The target is a putative nucleic acid-binding protein from Archaea that contains a PIN domain.

Target sequence: MSTRSVYLDSSAILKRYLNENGSDLVKKAFRDAYRGEVKLAFSFWNIGEVIGIFDKKLRRGQLTEEEFNFLKRGFLAEVKRFTRLGVLEVVPVHSLLLADAWELIERYHIYQADALQIVSAKYVKADAFYTADKRLHEVALKEGLNSILVGVRE

Starting binder: SIEELAKKIEAFVARTAELVFDAIEALKDPEVRKAFQKELQEIKDGYKKEAEAARKAGDEEGLKAVVKKYQKKLSSLQDKVLDHPSAQ

Here is the predicted structure of the unmutated complex.
């Protein structure tokens, strides 16, 4: 049985944990994954980016230390559980994948981290690509991904 | 204003309670799930009661204290759930 797969960049992942605009679609994807109805994917790179955003919010006084620990522990535990359940694929960051990303940098004039999301989503042959970044969404569409823009203001 | 603070705080508490709820739902043992669900519901009910009282009184410092109290309870419950053998 072929399970529908959803790739998320860091901006989409954050919608679940920070309850920002557009979080309903992302929360649904996570709940569907718990039910085995959807398989999630994101890059190992994204784990660090999500933790980095939690840390940034702590340093800016937008999170207390207790809130930071809660979010970080919950996120890492959920990644571990979803991987164990076989409903999350964490894409390794390896040299061939990074090299494929370099071509997108030249073509679209985007950061390497954004190009990595696109090539990682292609690598796992994701059925949908979730991002809150409008520019990345547009590039993903041009690259043939079924990109869905989550939580953009307007 | 106390209403703007209340909205921001309410959104945060709802988010954290939802994450704990999802972790509870992932446990294999239904009796353990039910016990944790009850504990989570008690936390949510206590929060609602105390937060409403602080808002009604216009007590900004009291509202912050209620949020801190209940965030600590949610964090403690999260630890119990994530460390429970049924989560393995």
């Amino acid at each position: 049985m072929s399970t529908r797969s959803v790739y998320l960049d860091s901006s989409a992942i954050l919608k679940r944990y920070l309850n920002e605009n557009g979080s309903d679609l992302v929360k649904k994807a996570f709940r569907d994954a718990y039910r085995g109805e959807v398989k999630l994917a994101f890059s190992f790179w994204n784990i660090g980016e999500v933790i980095g955003i939690f840390d940034k919010k702590l340093r800016r006084g937008q999170l207390t230390e207790e809130e930071f620990n809660f979010l970080k522990r919950g996120f890492l535990a959920e990644v571990k559980r979803f991987t164990r359940l076989g409903v999350l694929e964490v894409v390794p960051v390896h040299s061939l994948l990074l090299a494929d990303a370099w071509e997108l940098i030249e073509r679209y004039h985007i950061y390497q981290a954004d190009a990595l999301q696109i090539v990682s989503a292609k690598y796992v042959k994701a059925d949908a690509f979730y991002t809150a970044d409008k520019r990345l969404h547009e590039v993903a569409l041009k690259e043939g991904l079924n990109s869905i823009l989550v939580g953009v203001r307007e | 204003s106390i209403e703007e603070l209340a909205k921001k705080i309410e959104a945060f508490v709802a988010r954290t309670a939802e994450l704990v709820f999802d972790a509870i739902e992932a446990l294999k043992d239904p009796e353990v799930r039910k016990a944790f669900q009850k504990e989570l519901q008690e936390i949510k009910d206590g929060y609602k009661k105390e937060a409403e009282a602080a808002r009604k009184a216009g007590d900004e410092e009291g509202l912050k204290a209620v949020v801190k109290k209940y965030q600590k309870k949610l964090s403690s419950l999260q630890d119990k759930v994530l460390d429970h053998p049924s989560a393995q």

Every structure and binding outcome here is predicted by computation, not measured.

## Step 1: T16A and A87E

Binder T16, in helix 1, rests on target F70, while the backbone of binder loop residue A87 hydrogen-bonds to target R81. What do T16A and A87E do together?

Prediction: The pair is computed to be strongly favorable, and this variant becomes the parent sequence. A16 still meets target F70, and E87 forms salt bridges with target R81 and R84. A closer fit, complementary charge or both could be responsible.

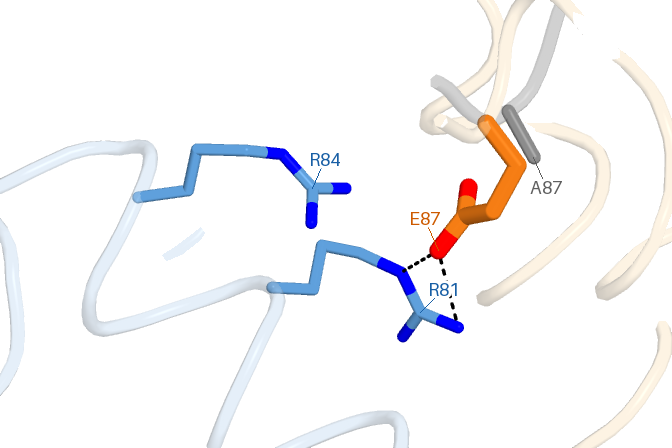
A87E beside target R81 and R84, with the old side chain gray, the new one orange and target residues blue. Only one of the repeated predictions is pictured each time, with dashes for its possible hydrogen bonds; a bond that most other predictions lack is treated as absent in the text.

## Step 2: Q78Y

In helix 3, binder Q78 lies against target F70 and hydrogen-bonds to its backbone. How does Q78Y fare?

Prediction: It is computed to be unfavorable, so the parent sequence stays. Y78 touches target F70 and G74 without the hydrogen bond, and binder L19 loses target F70. The ring may crowd this site.

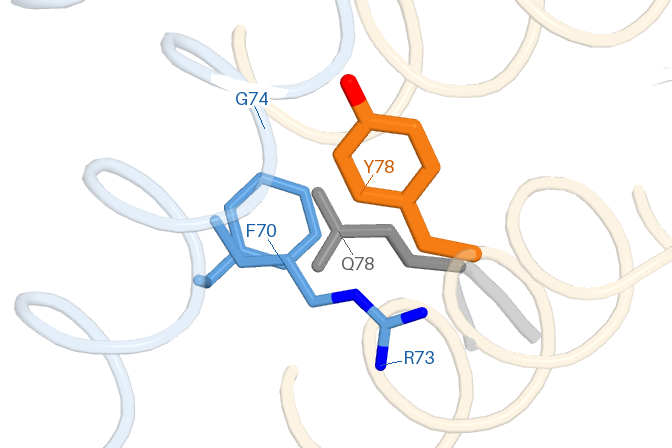
Q78Y with target F70, R73 and G74.

## Step 3: A16G and A26W

Binder A16 and A26, both in helix 1, contact target F70 and Y34 respectively. What follows from A16G with A26W?

Prediction: The result is computed to be strongly unfavorable and is dropped. W26 spreads across target Y34, R81, F82 and L85, but G16 hardly reaches target F70. Glycine may loosen the helix, or tryptophan may be too bulky.

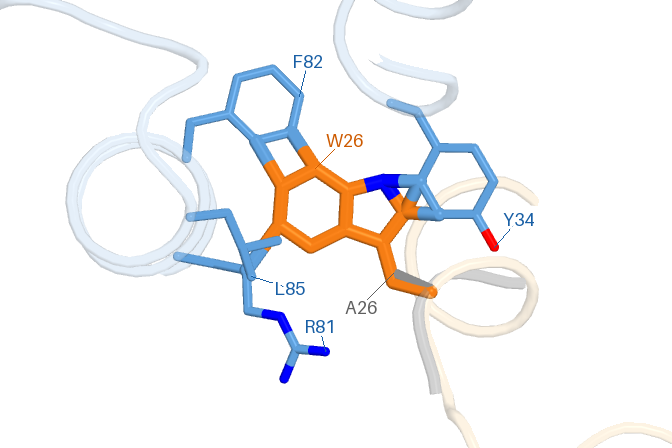
A26W with target Y34, R81, F82 and L85.

## Step 4: I9Y

Binder I9, in helix 1, has no lasting contact with the target. Does I9Y matter?

Prediction: This mutation is computed to be favorable and joins the parent sequence. Y9 only grazes target T64 and E67, which explains little. The benefit may be indirect, as binder K68 gains a salt bridge with target E66.

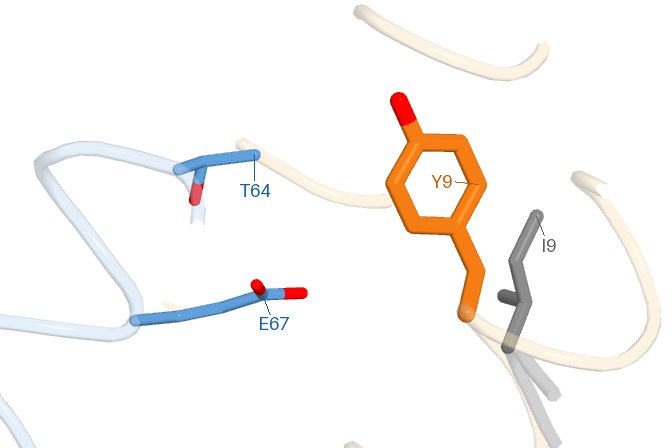
I9Y with target T64 and E67.

## Step 5: F12K and Q78Y

Binder F12, in helix 1, nestles among target L63, E67, F70 and L71, while binder Q78 bonds to the target F70 backbone. What if F12K accompanies Q78Y?

Prediction: Together they are computed to be unfavorable, and neither is kept. K12 forms a salt bridge with target E67 but gives up the hydrophobic contacts. Since Q78Y is a setback alone, lysine's share is unclear.

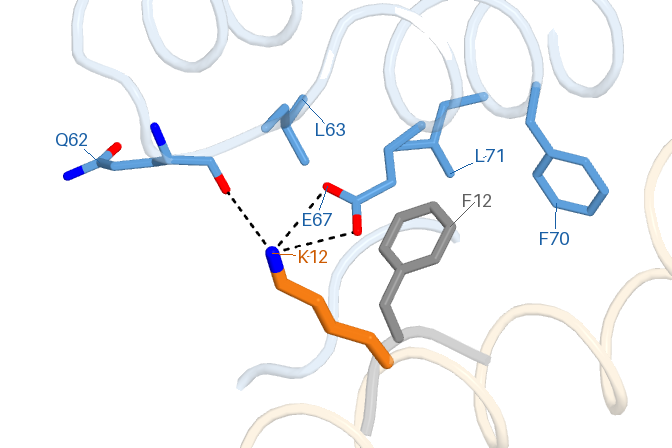
F12K with target Q62, L63, E67, F70 and L71.

## Step 6: A23P and A26S

In helix 1, the backbone of binder A23 hydrogen-bonds to target R81, and binder A26 touches target Y34. How do A23P and A26S compare?

Prediction: They are computed to be about neutral, and the parent sequence stands. Both new residues meet target Y34, and S26 also touches target L85 and hydrogen-bonds to target R81, perhaps replacing the lost bond.

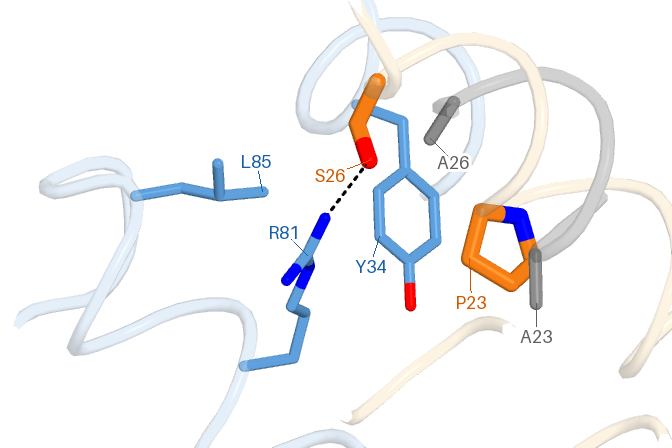
A23P and A26S with target Y34, R81 and L85.

## Step 7: A11F

Binder A11 sits in helix 1 without a regular target partner. What does A11F bring?

Prediction: It is computed to be strongly unfavorable and is discarded. F11 reaches target N19, but binder F12 loses target L63 and F70, and binder V20 loses target F70 too. The added ring seems to disturb more valuable packing nearby.

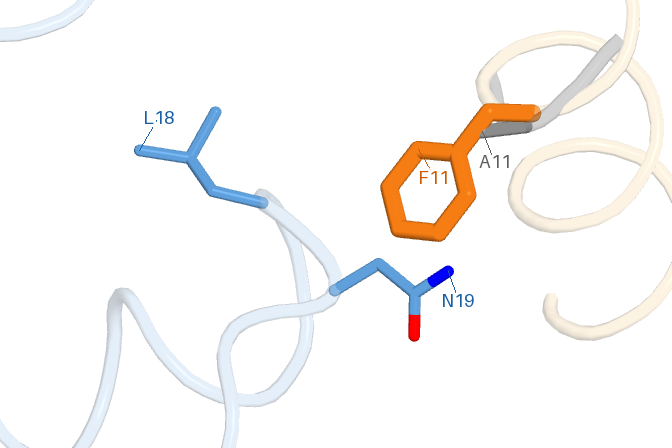
A11F with target L18 and N19.

## Step 8: F12D and A26D

Binder F12 covers the hydrophobic patch around target F70, and binder A26 leans on target Y34. What happens with F12D and A26D?

Prediction: This pair is computed to be strongly unfavorable, leaving the parent sequence unchanged. The binder shifts position. Although D26 forms salt bridges with target R16 and R31, it lies near target E78, and D12 lies near target E67. Charge repulsion and lost aromatic packing probably outweigh the gains.

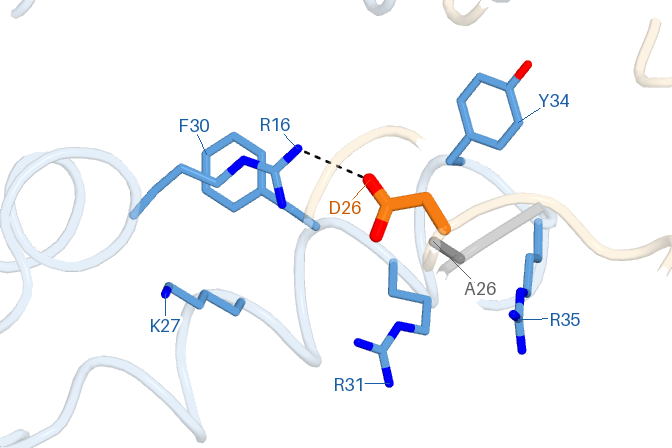
A26D with target R16, R31, Y34 and R35, the old binder overlaid on the new pose.

## Step 9: Q78V

Binder Q78 offers target F70 both packing and a hydrogen bond. Where does Q78V lead?

Prediction: Valine is computed to be strongly unfavorable, so glutamine stays. V78 holds no consistent target contact, and binder F12 and V20 lose some packing. A branched, nonpolar side chain may be a poor match beside the target's polar backbone.

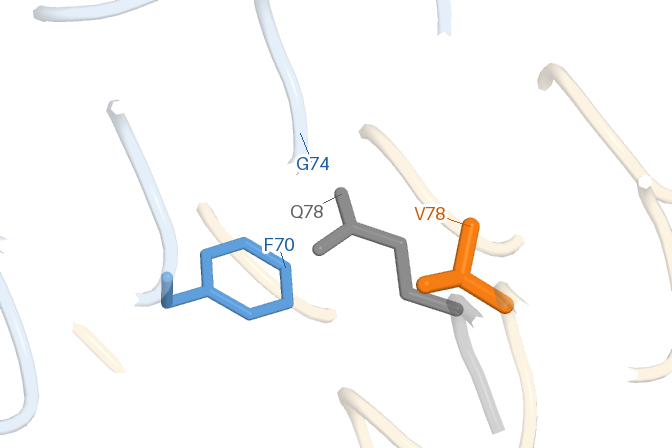
Q78V with target F70 and G74.

## Step 10: V81W

Binder V81, in helix 3, only brushes target R81. What is the effect of V81W?

Prediction: The mutation is computed to be strongly unfavorable and is set aside. W81 lies against target R81, but binder A23 and L82 lose their contacts with that arginine. Tryptophan may displace it from better partners.

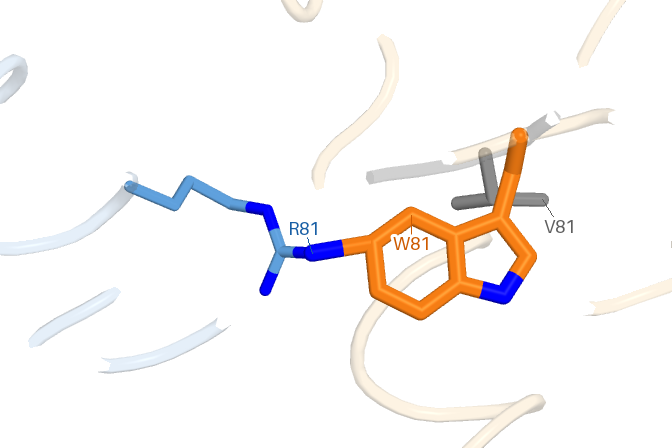
Binder V81W with target R81.

## Step 11: V67H and L82F

In helix 3, binder V67 has no stable target contact, while binder L82 rests on target A77, E78 and R81. How do V67H and L82F fare?

Prediction: They are computed to be favorable, and both enter the parent sequence. Binder H67 hydrogen-bonds to target E67, binder F82 keeps leucine's partners, and binder Q71 and K72 gain contacts with target E67 and E66 respectively. Wider coverage of this acidic patch may help, though neither mutation is tested alone.

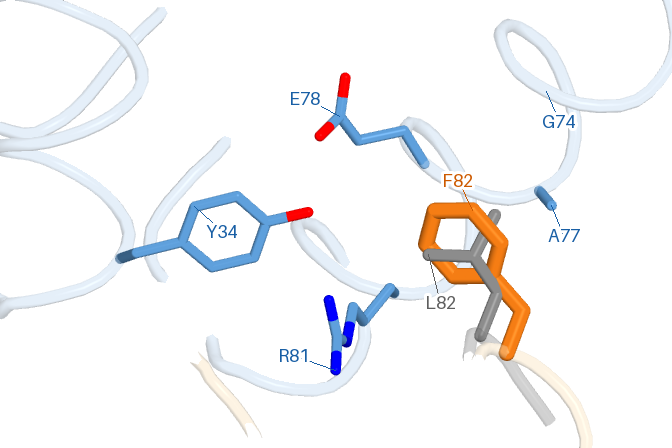
L82F with target Y34, G74, A77, E78 and R81.

## Step 12: F12R and A16T

Binder F12 and A16 share target F70, with F12 also touching target L63, E67 and L71. What comes of F12R plus A16T?

Prediction: The combination is computed to be unfavorable and is not kept. R12 pairs with target E67 and bonds to the target Q62 backbone, while T16 still meets target F70. Polar contacts may not repay the lost ring, and threonine may fit less well.

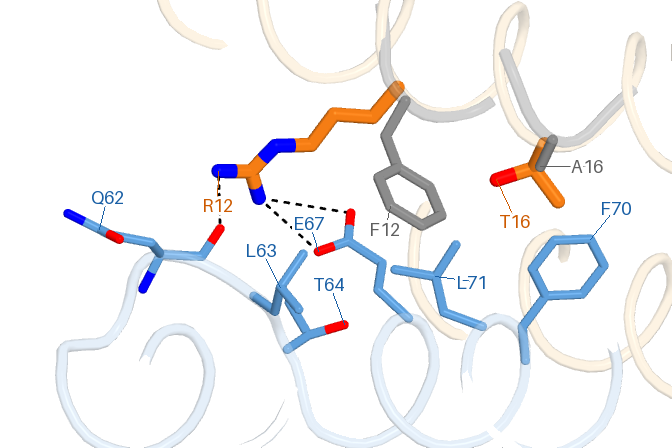
F12R and A16T with target Q62, L63, E67, F70 and L71.

## Step 13: D22A and Q78S

Binder D22, in helix 1, forms salt bridges with target R16 and R31, and binder Q78 contacts target F70 and G74. What do D22A and Q78S do?

Prediction: Their effect is computed to be roughly neutral, and the parent sequence is retained. Both new side chains make only glancing contact. The salt bridges and glutamine's hydrogen bond appear dispensable here, unless the two mutations offset each other.

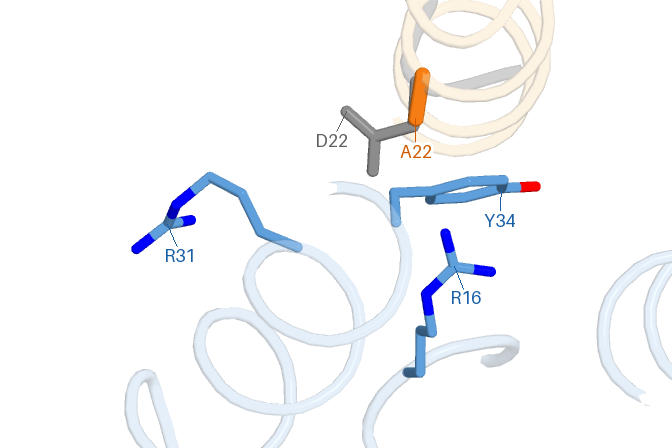
D22A with target R16, R31 and Y34.

## Step 14: A16M and D22N

Binder A16 sits against target F70, and binder D22 pairs with target R16 and R31. What about A16M with D22N?

Prediction: This variant is computed to be strongly unfavorable and goes no further. M16 touches target F70 while binder F12 loses it, and N22 forms no salt bridges. Because step 13 tolerates losing those bridges, crowding by methionine is the likelier cause.

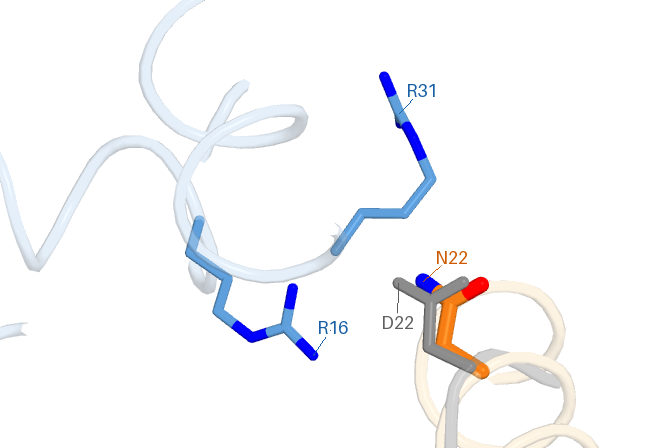
D22N with target R16 and R31.

## Step 15: K68E and Q78L

Binder K68, in helix 3, touches target E66, and binder Q78 bonds to the target F70 backbone. How do K68E and Q78L turn out?

Prediction: They are computed to be unfavorable, so neither carries forward. E68 stays against target E66, and L78 meets target F70 without a hydrogen bond. Neighboring acids, a nonpolar residue at binder position 78, or both may be the cost.

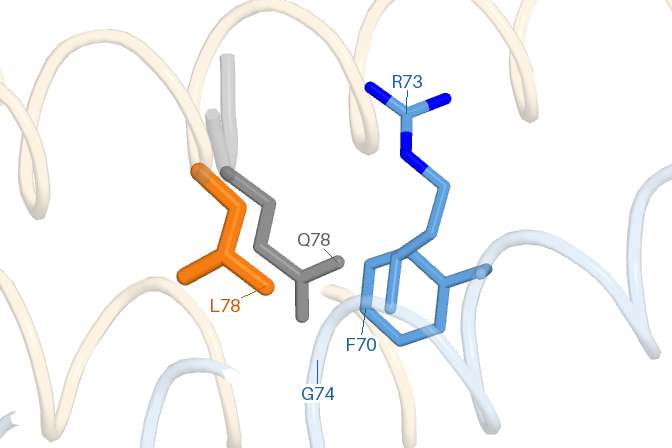
Q78L with target F70, R73 and G74.

## Step 16: K8N and Q88W

Binder K8, in helix 1, lacks a steady partner, and the binder's terminal Q88 skims target R84. Do K8N and Q88W change anything?

Prediction: The pair is computed to be about neutral and is not adopted. N8 remains unengaged, while W88 settles on target Y34 and L85. Contacts from a presumably flexible chain end may be worth little.

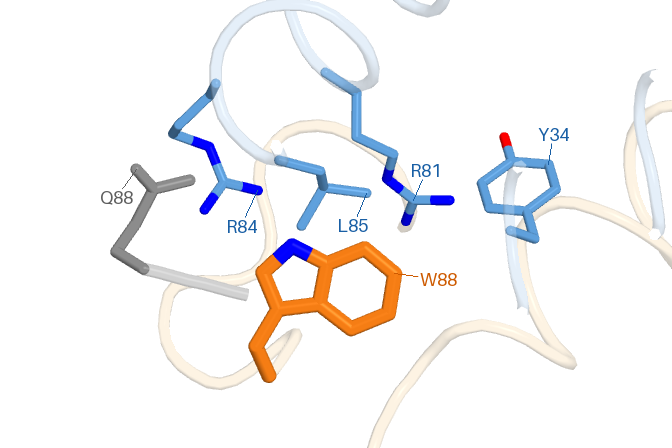
Q88W with target Y34, R81, R84 and L85, the old binder overlaid on the new pose.

## Step 17: F82L and E87S

Binder F82 covers target A77, E78 and R81, and binder E87 forms salt bridges with target R81 and R84. What results from F82L and E87S?

Prediction: The outcome is computed to be essentially neutral, and the parent sequence holds. L82 keeps target A77 and E78, S87 touches target R81, and binder Q88 gains target L85. Neither the ring nor these salt bridges seems essential.

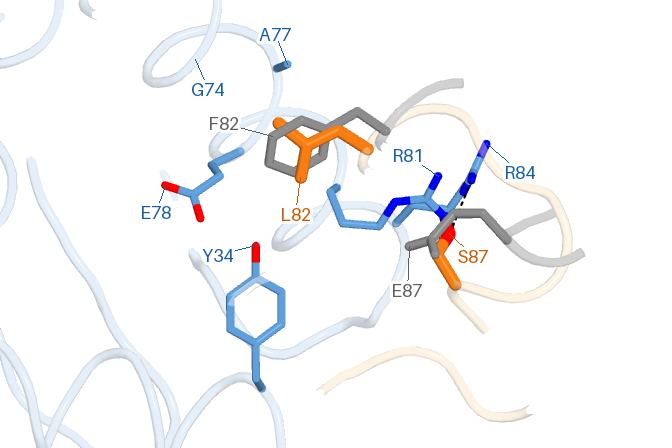
F82L and E87S with target A77, E78, R81 and R84.

## Step 18: A16V

Binder A16 presents a methyl group to target F70. How does A16V compare?

Prediction: It is computed to be strongly unfavorable, so alanine remains. V16 still touches target F70, but binder F12 loses target L63 and F70, and binder Q78 loses its hydrogen bond. The extra bulk probably holds these neighbors away from the target.

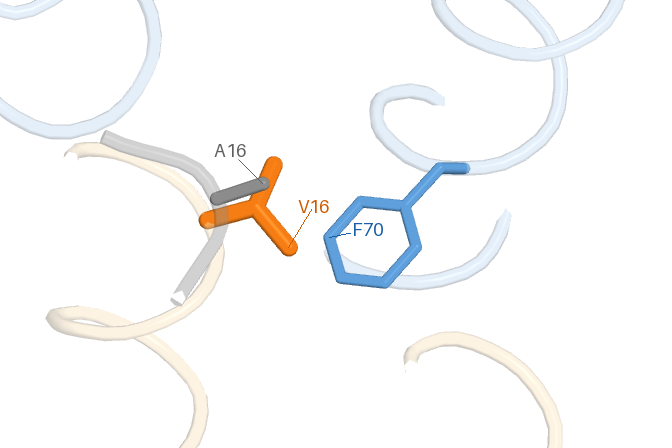
A16V with target F70.

## What the predictions favor

The best design carries I9Y, T16A, V67H, L82F and A87E. It is computed to be far more favorable than the start, with a confidently predicted interface.

Final binder: SIEELAKKYEAFVARAAELVFDAIEALKDPEVRKAFQKELQEIKDGYKKEAEAARKAGDEEGLKAVHKKYQKKLSSLQDKVFDHPSEQ

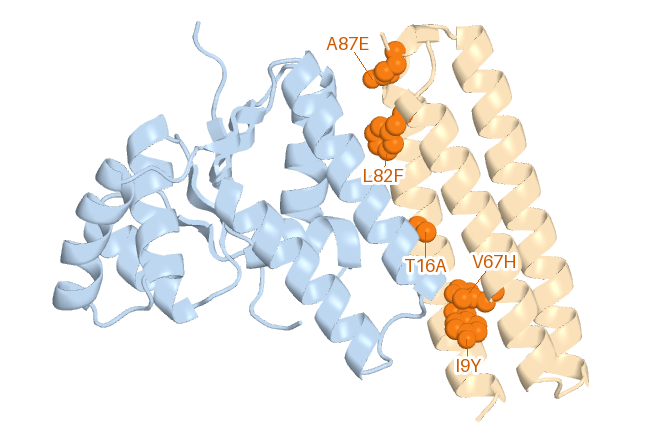
The final complex, with the target pale blue, the binder pale orange and side chains that differ from the start as orange spheres.

The predictions favor close packing around target F70. On the binder, that means phenylalanine at 12, alanine at 16 and a modestly sized polar residue at 78, either glutamine or, alongside D22A, serine. They also favor tyrosine at 9, and histidine at 67 together with phenylalanine at 82. Binder D22 and E87 complement the target's arginines, yet each can be replaced in a paired mutation at little predicted cost.

The predictions argue against valine at binder position 16, tyrosine or valine at 78, and large rings at 11 or 81. Charge at 12, leucine at 78 and glycine, threonine or methionine at 16 also look risky, although they appear only in paired mutations. Above all, they disfavor adding a contact at the edge if it unsettles the packing at the center.